Student: What surface does this nanobody cover?

Tutor: A patch of helices and loops on a bacterial ASCH domain-containing protein. Every structure and outcome here is a model's prediction of the interface, with nothing measured in a lab.

Student: The target is: MKAFTVYQPYAHAIVAGVKHYETRPRRTHIRGRVAVHAGRLDEVQATKHLTNGEFWAVLEAAGGGGNLPRGAVIGTVEIVDCVPVEELVDSLDNRERLLGDYSPGRFAWVLQNPVMFKTPIPAHGKQGWWNWEEPT

The starting nanobody, numbered sequentially, is: EVQLVESGGGLVQPGRSLTLSCAASGFTVSNYAMGWYRQAPGKQRELVAAIYYDRIYYADSVKGRFTISRDNAKNSIYLQMNSLRPEDTALYYCARRAFFVAGSPSVWGQGTQVTVSS

What happens when nanobody Tyr57, in CDR2, changes to Lys?

Tutor: The start has no reliable placement, so the tyrosine's contacts are unknown. The change is predicted to improve binding, making this the parent, the best design so far. Lys57 lies against target Trp56 and forms a salt bridge with target Glu60, which may help anchor the nanobody.

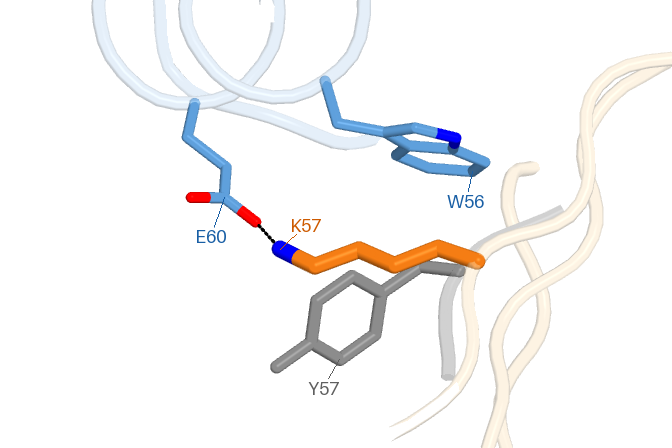
Tyr57 (gray) to Lys (orange), with target Trp56 and Glu60 (blue). These views use one predicted model apiece and draw its polar contacts as dashes; the discussion ignores those that don't recur across predictions.

Student: What about Ala33 to Ile in CDR1, with Phe99 to Ile in CDR3?

Tutor: Ala33 touches target Gly65, while Phe99 covers target Gly63 through Gly65 and Leu68, with a backbone hydrogen bond to Gly63. The pair outperforms the parent in silico and is kept. Ile33 reaches target Trp56, Gly64 and Gly65, Ile99 only grazes the glycine loop, and nanobody Ala98 gains a backbone bond to Gly65. Fuller packing at 33 may help, but neither change is isolated.

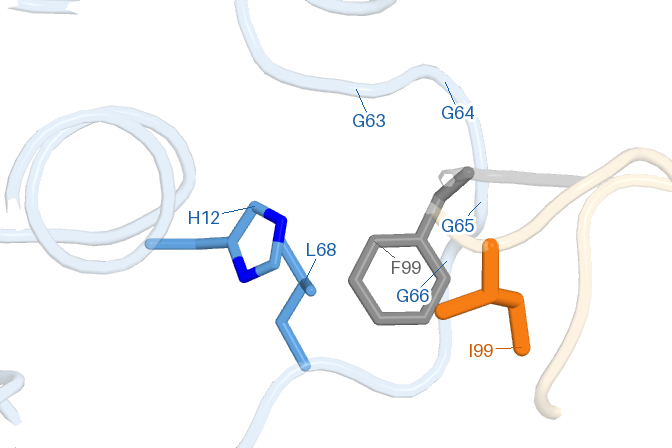
Phe99 to Ile, with target Gly63 through Gly66 and Leu68.

Student: And Tyr52 to Arg, in CDR2?

Tutor: Tyr52 hydrogen-bonds to target Glu43 and nestles against Phe55, Trp56, Leu59 and Gly66. Arginine is predicted to impair binding severely, leaving no credible pose. A flexible, charged chain probably suits this largely nonpolar patch poorly.

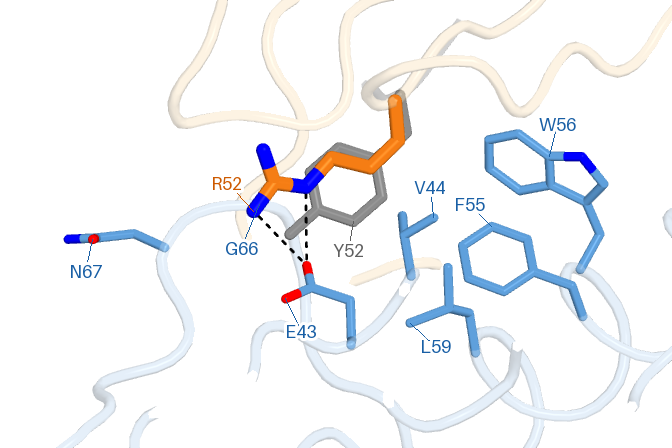
Tyr52 to Arg, with target Glu43, Phe55, Trp56 and Leu59.

Student: Tyr52 to His, then?

Tutor: The same contacts are at stake, and this design also underperforms badly in silico. No dependable complex emerges. Histidine's smaller, more polar ring may be unable to both fill the patch and reach target Glu43.

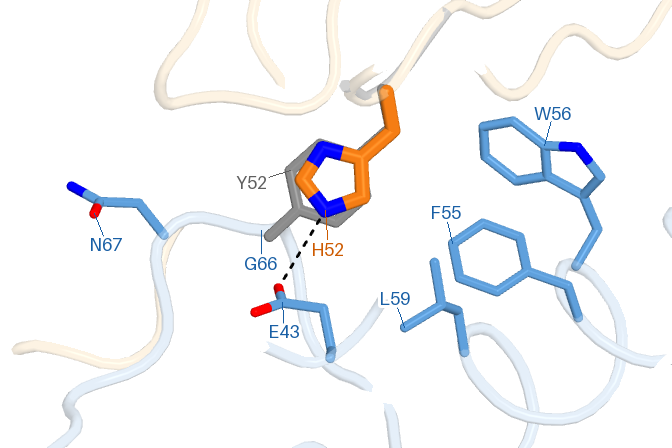
Tyr52 to His, with target Glu43, Phe55, Trp56 and Leu59.

Student: How about Ile33 to Ser, Arg55 to Ile and Lys57 to Trp?

Tutor: All three original residues, from CDR1 and CDR2, rest on target Trp56. The combination is predicted to impair binding greatly. The placement becomes uncertain, perhaps because the packing around that tryptophan is disrupted, though no single change can be blamed.

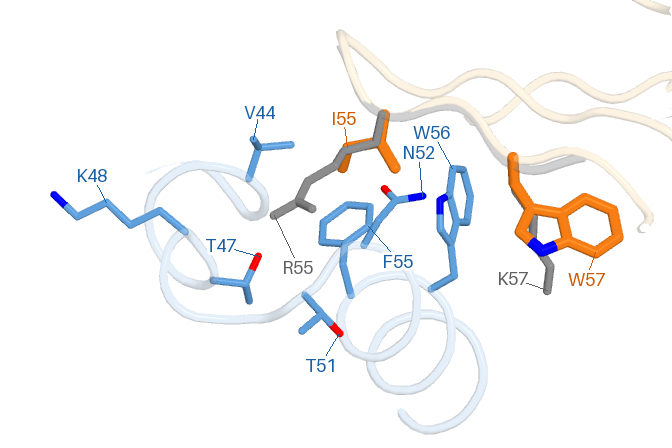
Arg55 to Ile and Lys57 to Trp, overlaid on the parent's pose, with target Phe55 and Trp56.

Student: What do Val101 to Gly and Gly103 to Leu do in CDR3?

Tutor: Val101 brushes target His12 and Met116, and Gly103 has no steady partner. The design underperforms in silico. Gly101 skims target His12 and Gly63, while Leu103 finds no lasting contact. These small differences don't explain the result.

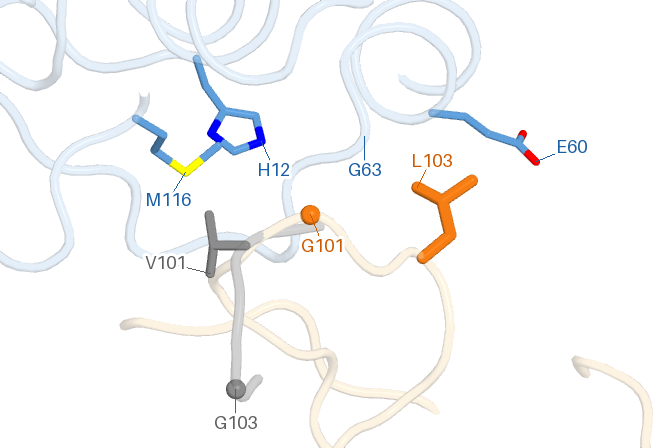
Val101 to Gly and Gly103 to Leu, with target His12, Glu60, Gly63 and Met116.

Student: And Tyr52 to Lys with Arg55 to Ser?

Tutor: Both original residues lean on target Phe55 and Trp56, and Tyr52 also bonds to Glu43. This underperforms by a wide margin in silico, with no trustworthy pose. Losing the tyrosine could be enough, though serine may contribute.

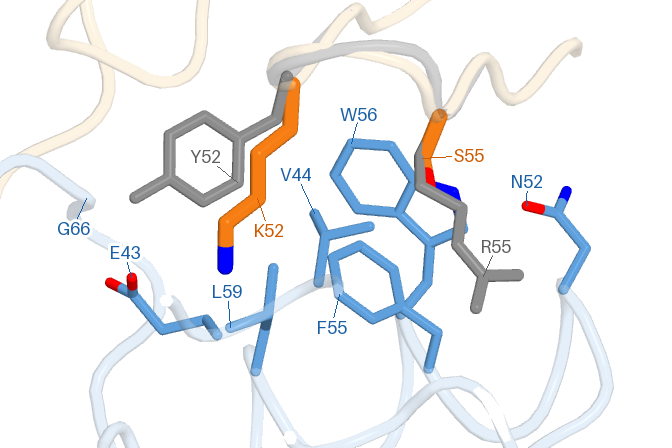
Tyr52 to Lys and Arg55 to Ser, overlaid on the parent's pose, with target Glu43, Phe55 and Trp56.

Student: What about Ile56 to Tyr, in CDR2?

Tutor: Ile56 bonds through its backbone to target Asn52. The change is predicted to impair binding. Tyr56 keeps that bond and adds another to target Trp56, so the contacts offer no explanation.

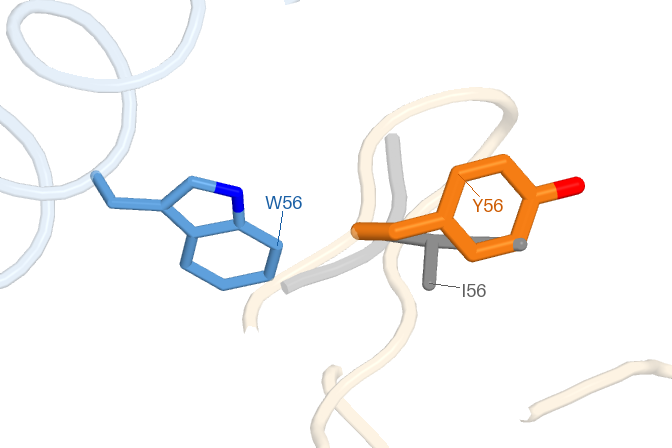
Ile56 to Tyr, with target Trp56.

Student: Suppose Tyr32 goes to Asn in CDR1, with Phe100 to Leu and Val101 to Gln in CDR3?

Tutor: Tyr32 packs against and hydrogen-bonds to target Asn67, Phe100 lies on Gly63, and Val101 grazes His12 and Met116. This design outperforms in silico and becomes the parent. Asn32 hardly reaches Asn67, but Leu100 meets target Gly64 with packing and a backbone bond. Gln101 bonds to the backbones of target Ile74 and Phe117 and rests on Met116, while nanobody Arg55 gains a bond to target Thr47's backbone. The new bonds plausibly help, though the changes share the credit.

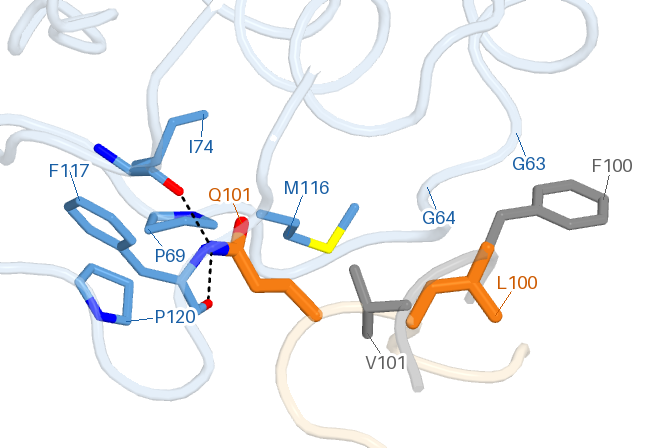
Val101 to Gln and Phe100 to Leu, with target Gly64, Ile74, Met116 and Phe117.

Student: And Asn32 to Tyr, Gln101 to Gly and Gly103 to Leu?

Tutor: Asn32 skims target Asn67, Gln101 holds Ile74, Met116 and Phe117, and Gly103 is unengaged. Together the changes are predicted to impair binding. Tyr32 regains its grip on Asn67, Gly101 bonds to target Gly63's backbone, and Leu103 brushes Glu60. Losing glutamine's contacts may outweigh these gains, but other contacts shift too.

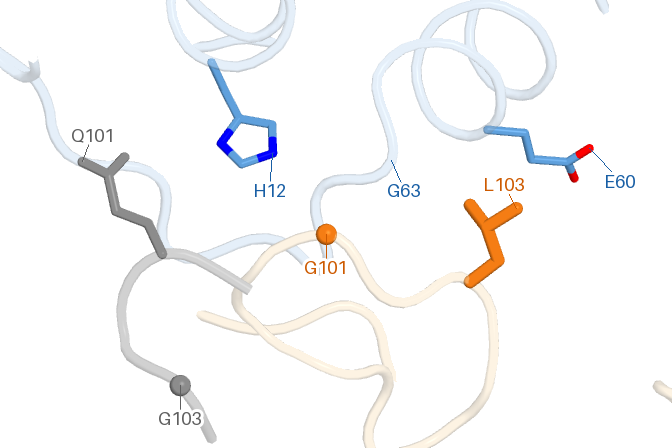
Gln101 to Gly and Gly103 to Leu, with the parent overlaid on the new pose beside target His12, Glu60 and Gly63.

Student: What does Leu100 to Tyr do?

Tutor: Leu100 sits against target Gly64, bonded backbone to backbone. Tyrosine underperforms in silico. It touches target His12 and Gly64, but that bond disappears, as does nanobody Gln101's bond to Ile74. The bulky ring probably displaces CDR3.

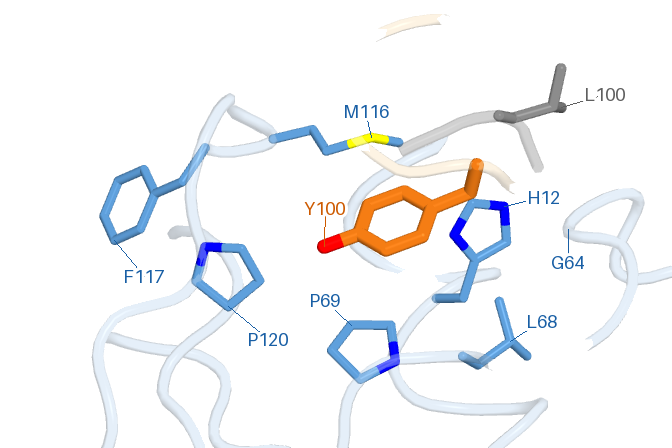
Leu100 to Tyr, with target His12, Gly64, Met116 and Phe117.

Student: And Arg55 to Trp?

Tutor: Arg55 lies along target Phe55 and Trp56 and bonds to Thr47's backbone. The swap is predicted to impair binding sharply, and no convincing pose remains. A rigid ring presumably cannot reproduce arginine's long reach and hydrogen-bonding tip.

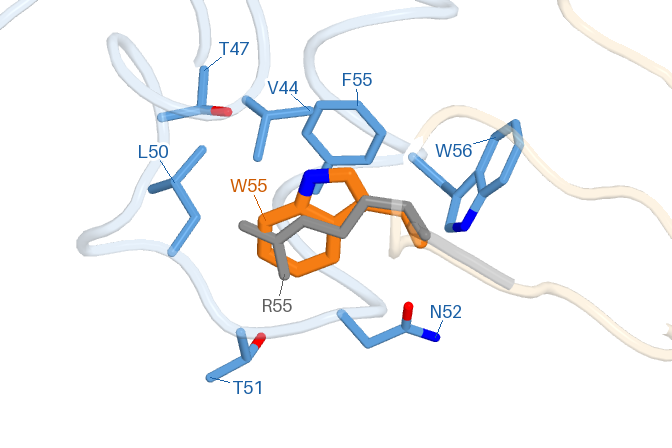
Arg55 to Trp, with target Thr47, Asn52, Phe55 and Trp56.

Student: How does Arg97 to Tyr, in CDR3, fare?

Tutor: Arg97 forms a salt bridge with target Glu60. The design underperforms in silico. Tyr97 scarcely reaches Glu60, which pairs with nanobody Lys57 instead. Leu100 loses its packing and Gln101 its hydrogen bonds, suggesting that arginine helps position CDR3.

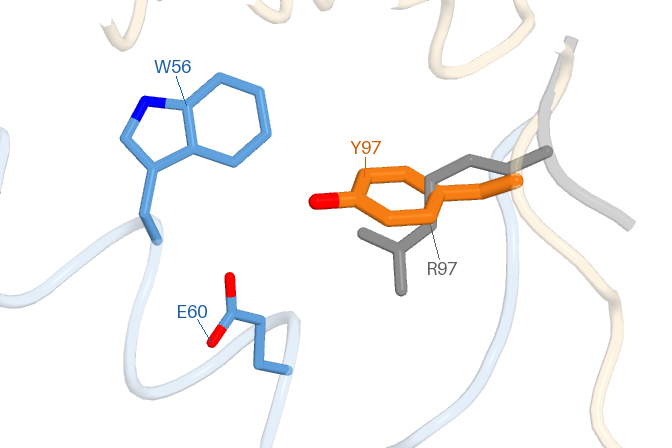
Arg97 to Tyr, with target Trp56 and Glu60.

Student: What about Leu100 to Val?

Tutor: Leu100 has its packing and backbone bond with target Gly64. Valine is predicted to improve binding and is carried forward. It preserves both and adds packing against target His12. Tyrosine also reaches His12, so valine's advantage seems to be getting there without breaking hydrogen bonds.

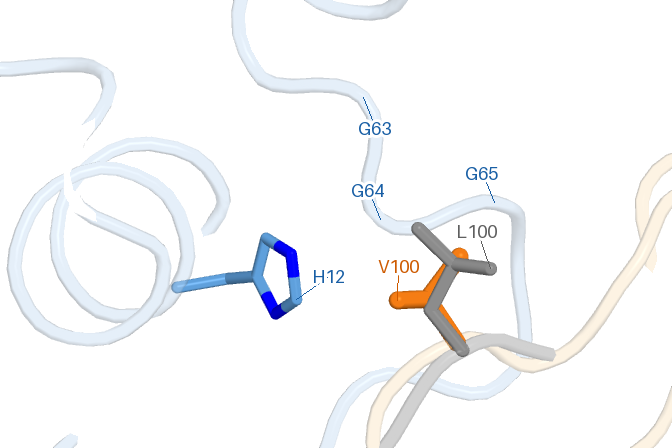
Leu100 to Val, with target His12 and Gly63 through Gly65.

Student: And Arg55 to Val?

Tutor: In this parent, Arg55 contacts target Val44, Asn52, Phe55 and Trp56 and bonds to Thr47's backbone. Valine underperforms heavily in silico. It keeps the packing partners but cannot make that bond, and nanobody Ile56 loses its bond to Asn52. Packing alone appears insufficient here.

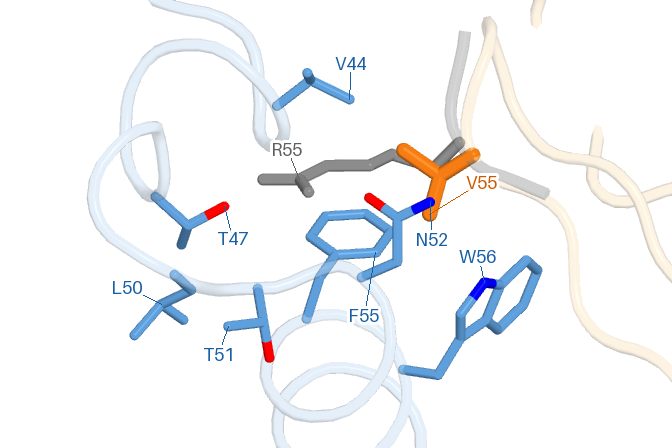
Arg55 to Val, with target Val44, Thr47, Asn52, Phe55 and Trp56.

Student: What happens with Val100 to Asn?

Tutor: Val100 touches target His12 and Gly64 and bonds to the latter's backbone. Asparagine is predicted to impair binding strongly. It packs and bonds at target Gly63 instead, and nanobody Gln101 loses its bonds to Ile74 and Phe117. The polar side chain may pull CDR3 out of position.

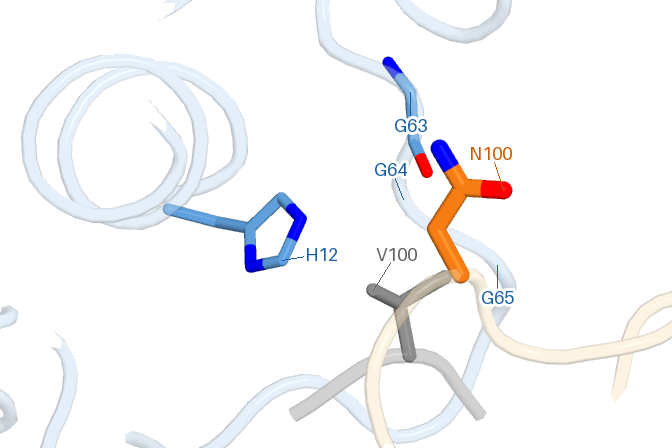
Val100 to Asn, with target His12 and Gly63 through Gly65.

Student: How about Tyr52 to Lys and Asp54 to Tyr in CDR2, with Ala98 to Thr in CDR3?

Tutor: Tyr52 fills its usual patch, bonding to target Glu43 and Asn67's backbone. Asp54 just brushes target Val44, and Ala98 the glycine loop. This design greatly underperforms in silico and cannot be placed reliably. That fits the other Tyr52 replacements, although the changes aren't separated.

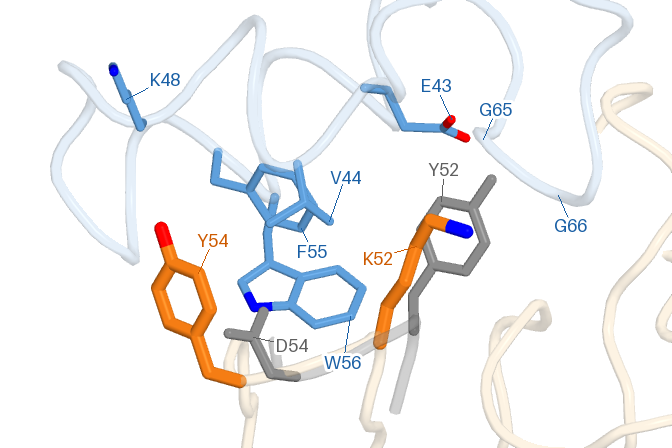
Tyr52 to Lys and Asp54 to Tyr, with target Glu43, Val44, Phe55 and Trp56.

Student: And Tyr53 to His, in CDR2?

Tutor: Tyr53 rests against target Glu43 and Val44. The change is predicted to impair binding severely. His53 has no steady contact, and nanobody Asn31 loses a hydrogen bond to target Asn67. The larger ring likely braces this part of the interface.

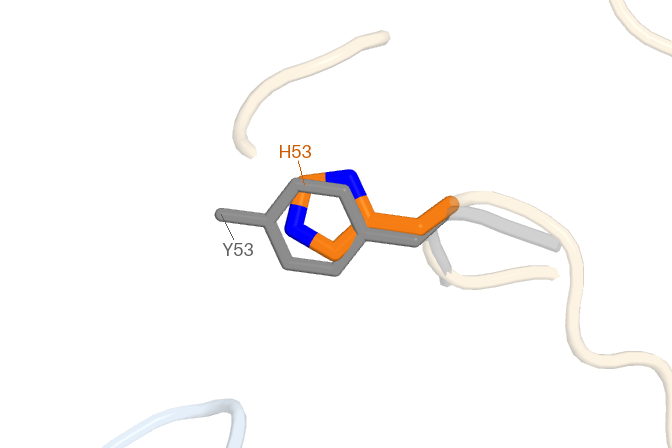
Tyr53 to His, with the parent overlaid on the new pose and no target residue near enough to draw.

Student: Which design is best overall?

Tutor: The one made by Leu100 to Val, which far outperforms the start in silico and has a confidently predicted interface. It carries Asn32, Ile33, Lys57, Ile99, Val100 and Gln101.

Its sequence is: EVQLVESGGGLVQPGRSLTLSCAASGFTVSNNIMGWYRQAPGKQRELVAAIYYDRIKYADSVKGRFTISRDNAKNSIYLQMNSLRPEDTALYYCARRAIVQAGSPSVWGQGTQVTVSS

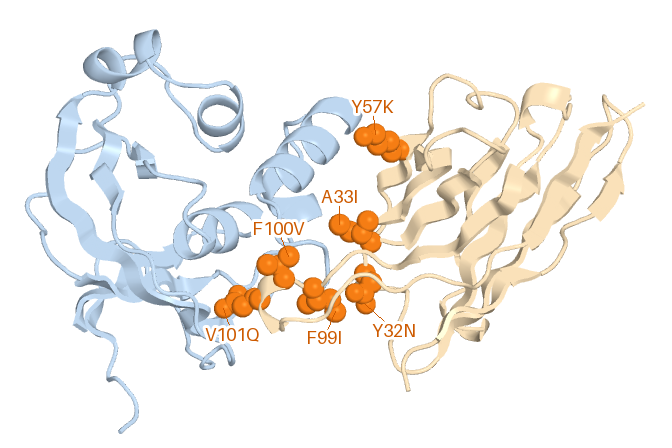
The final complex, with the target pale blue, the nanobody pale orange and side chains that differ from the start as orange spheres.

Student: So what does this target want from a binder?

Tutor: Against the target's helices, the predictions favor tyrosines at nanobody positions 52 and 53, and an arginine at 55 that both packs and reaches target Thr47's backbone. Nanobody Ile33 and Lys57 add aliphatic packing around target Trp56.

In CDR3, they favor a compact nonpolar residue at 100, against target His12 and Gly64. Glutamine at 101 bonds to the target's exposed backbone, though its contribution is never isolated.

They disfavor histidine at 52 or 53, positive charge at 52, tryptophan or valine at 55, tyrosine at 56, 97 or 100, and asparagine at 100. A new contact tends to count for little in these predictions when it costs neighboring hydrogen bonds.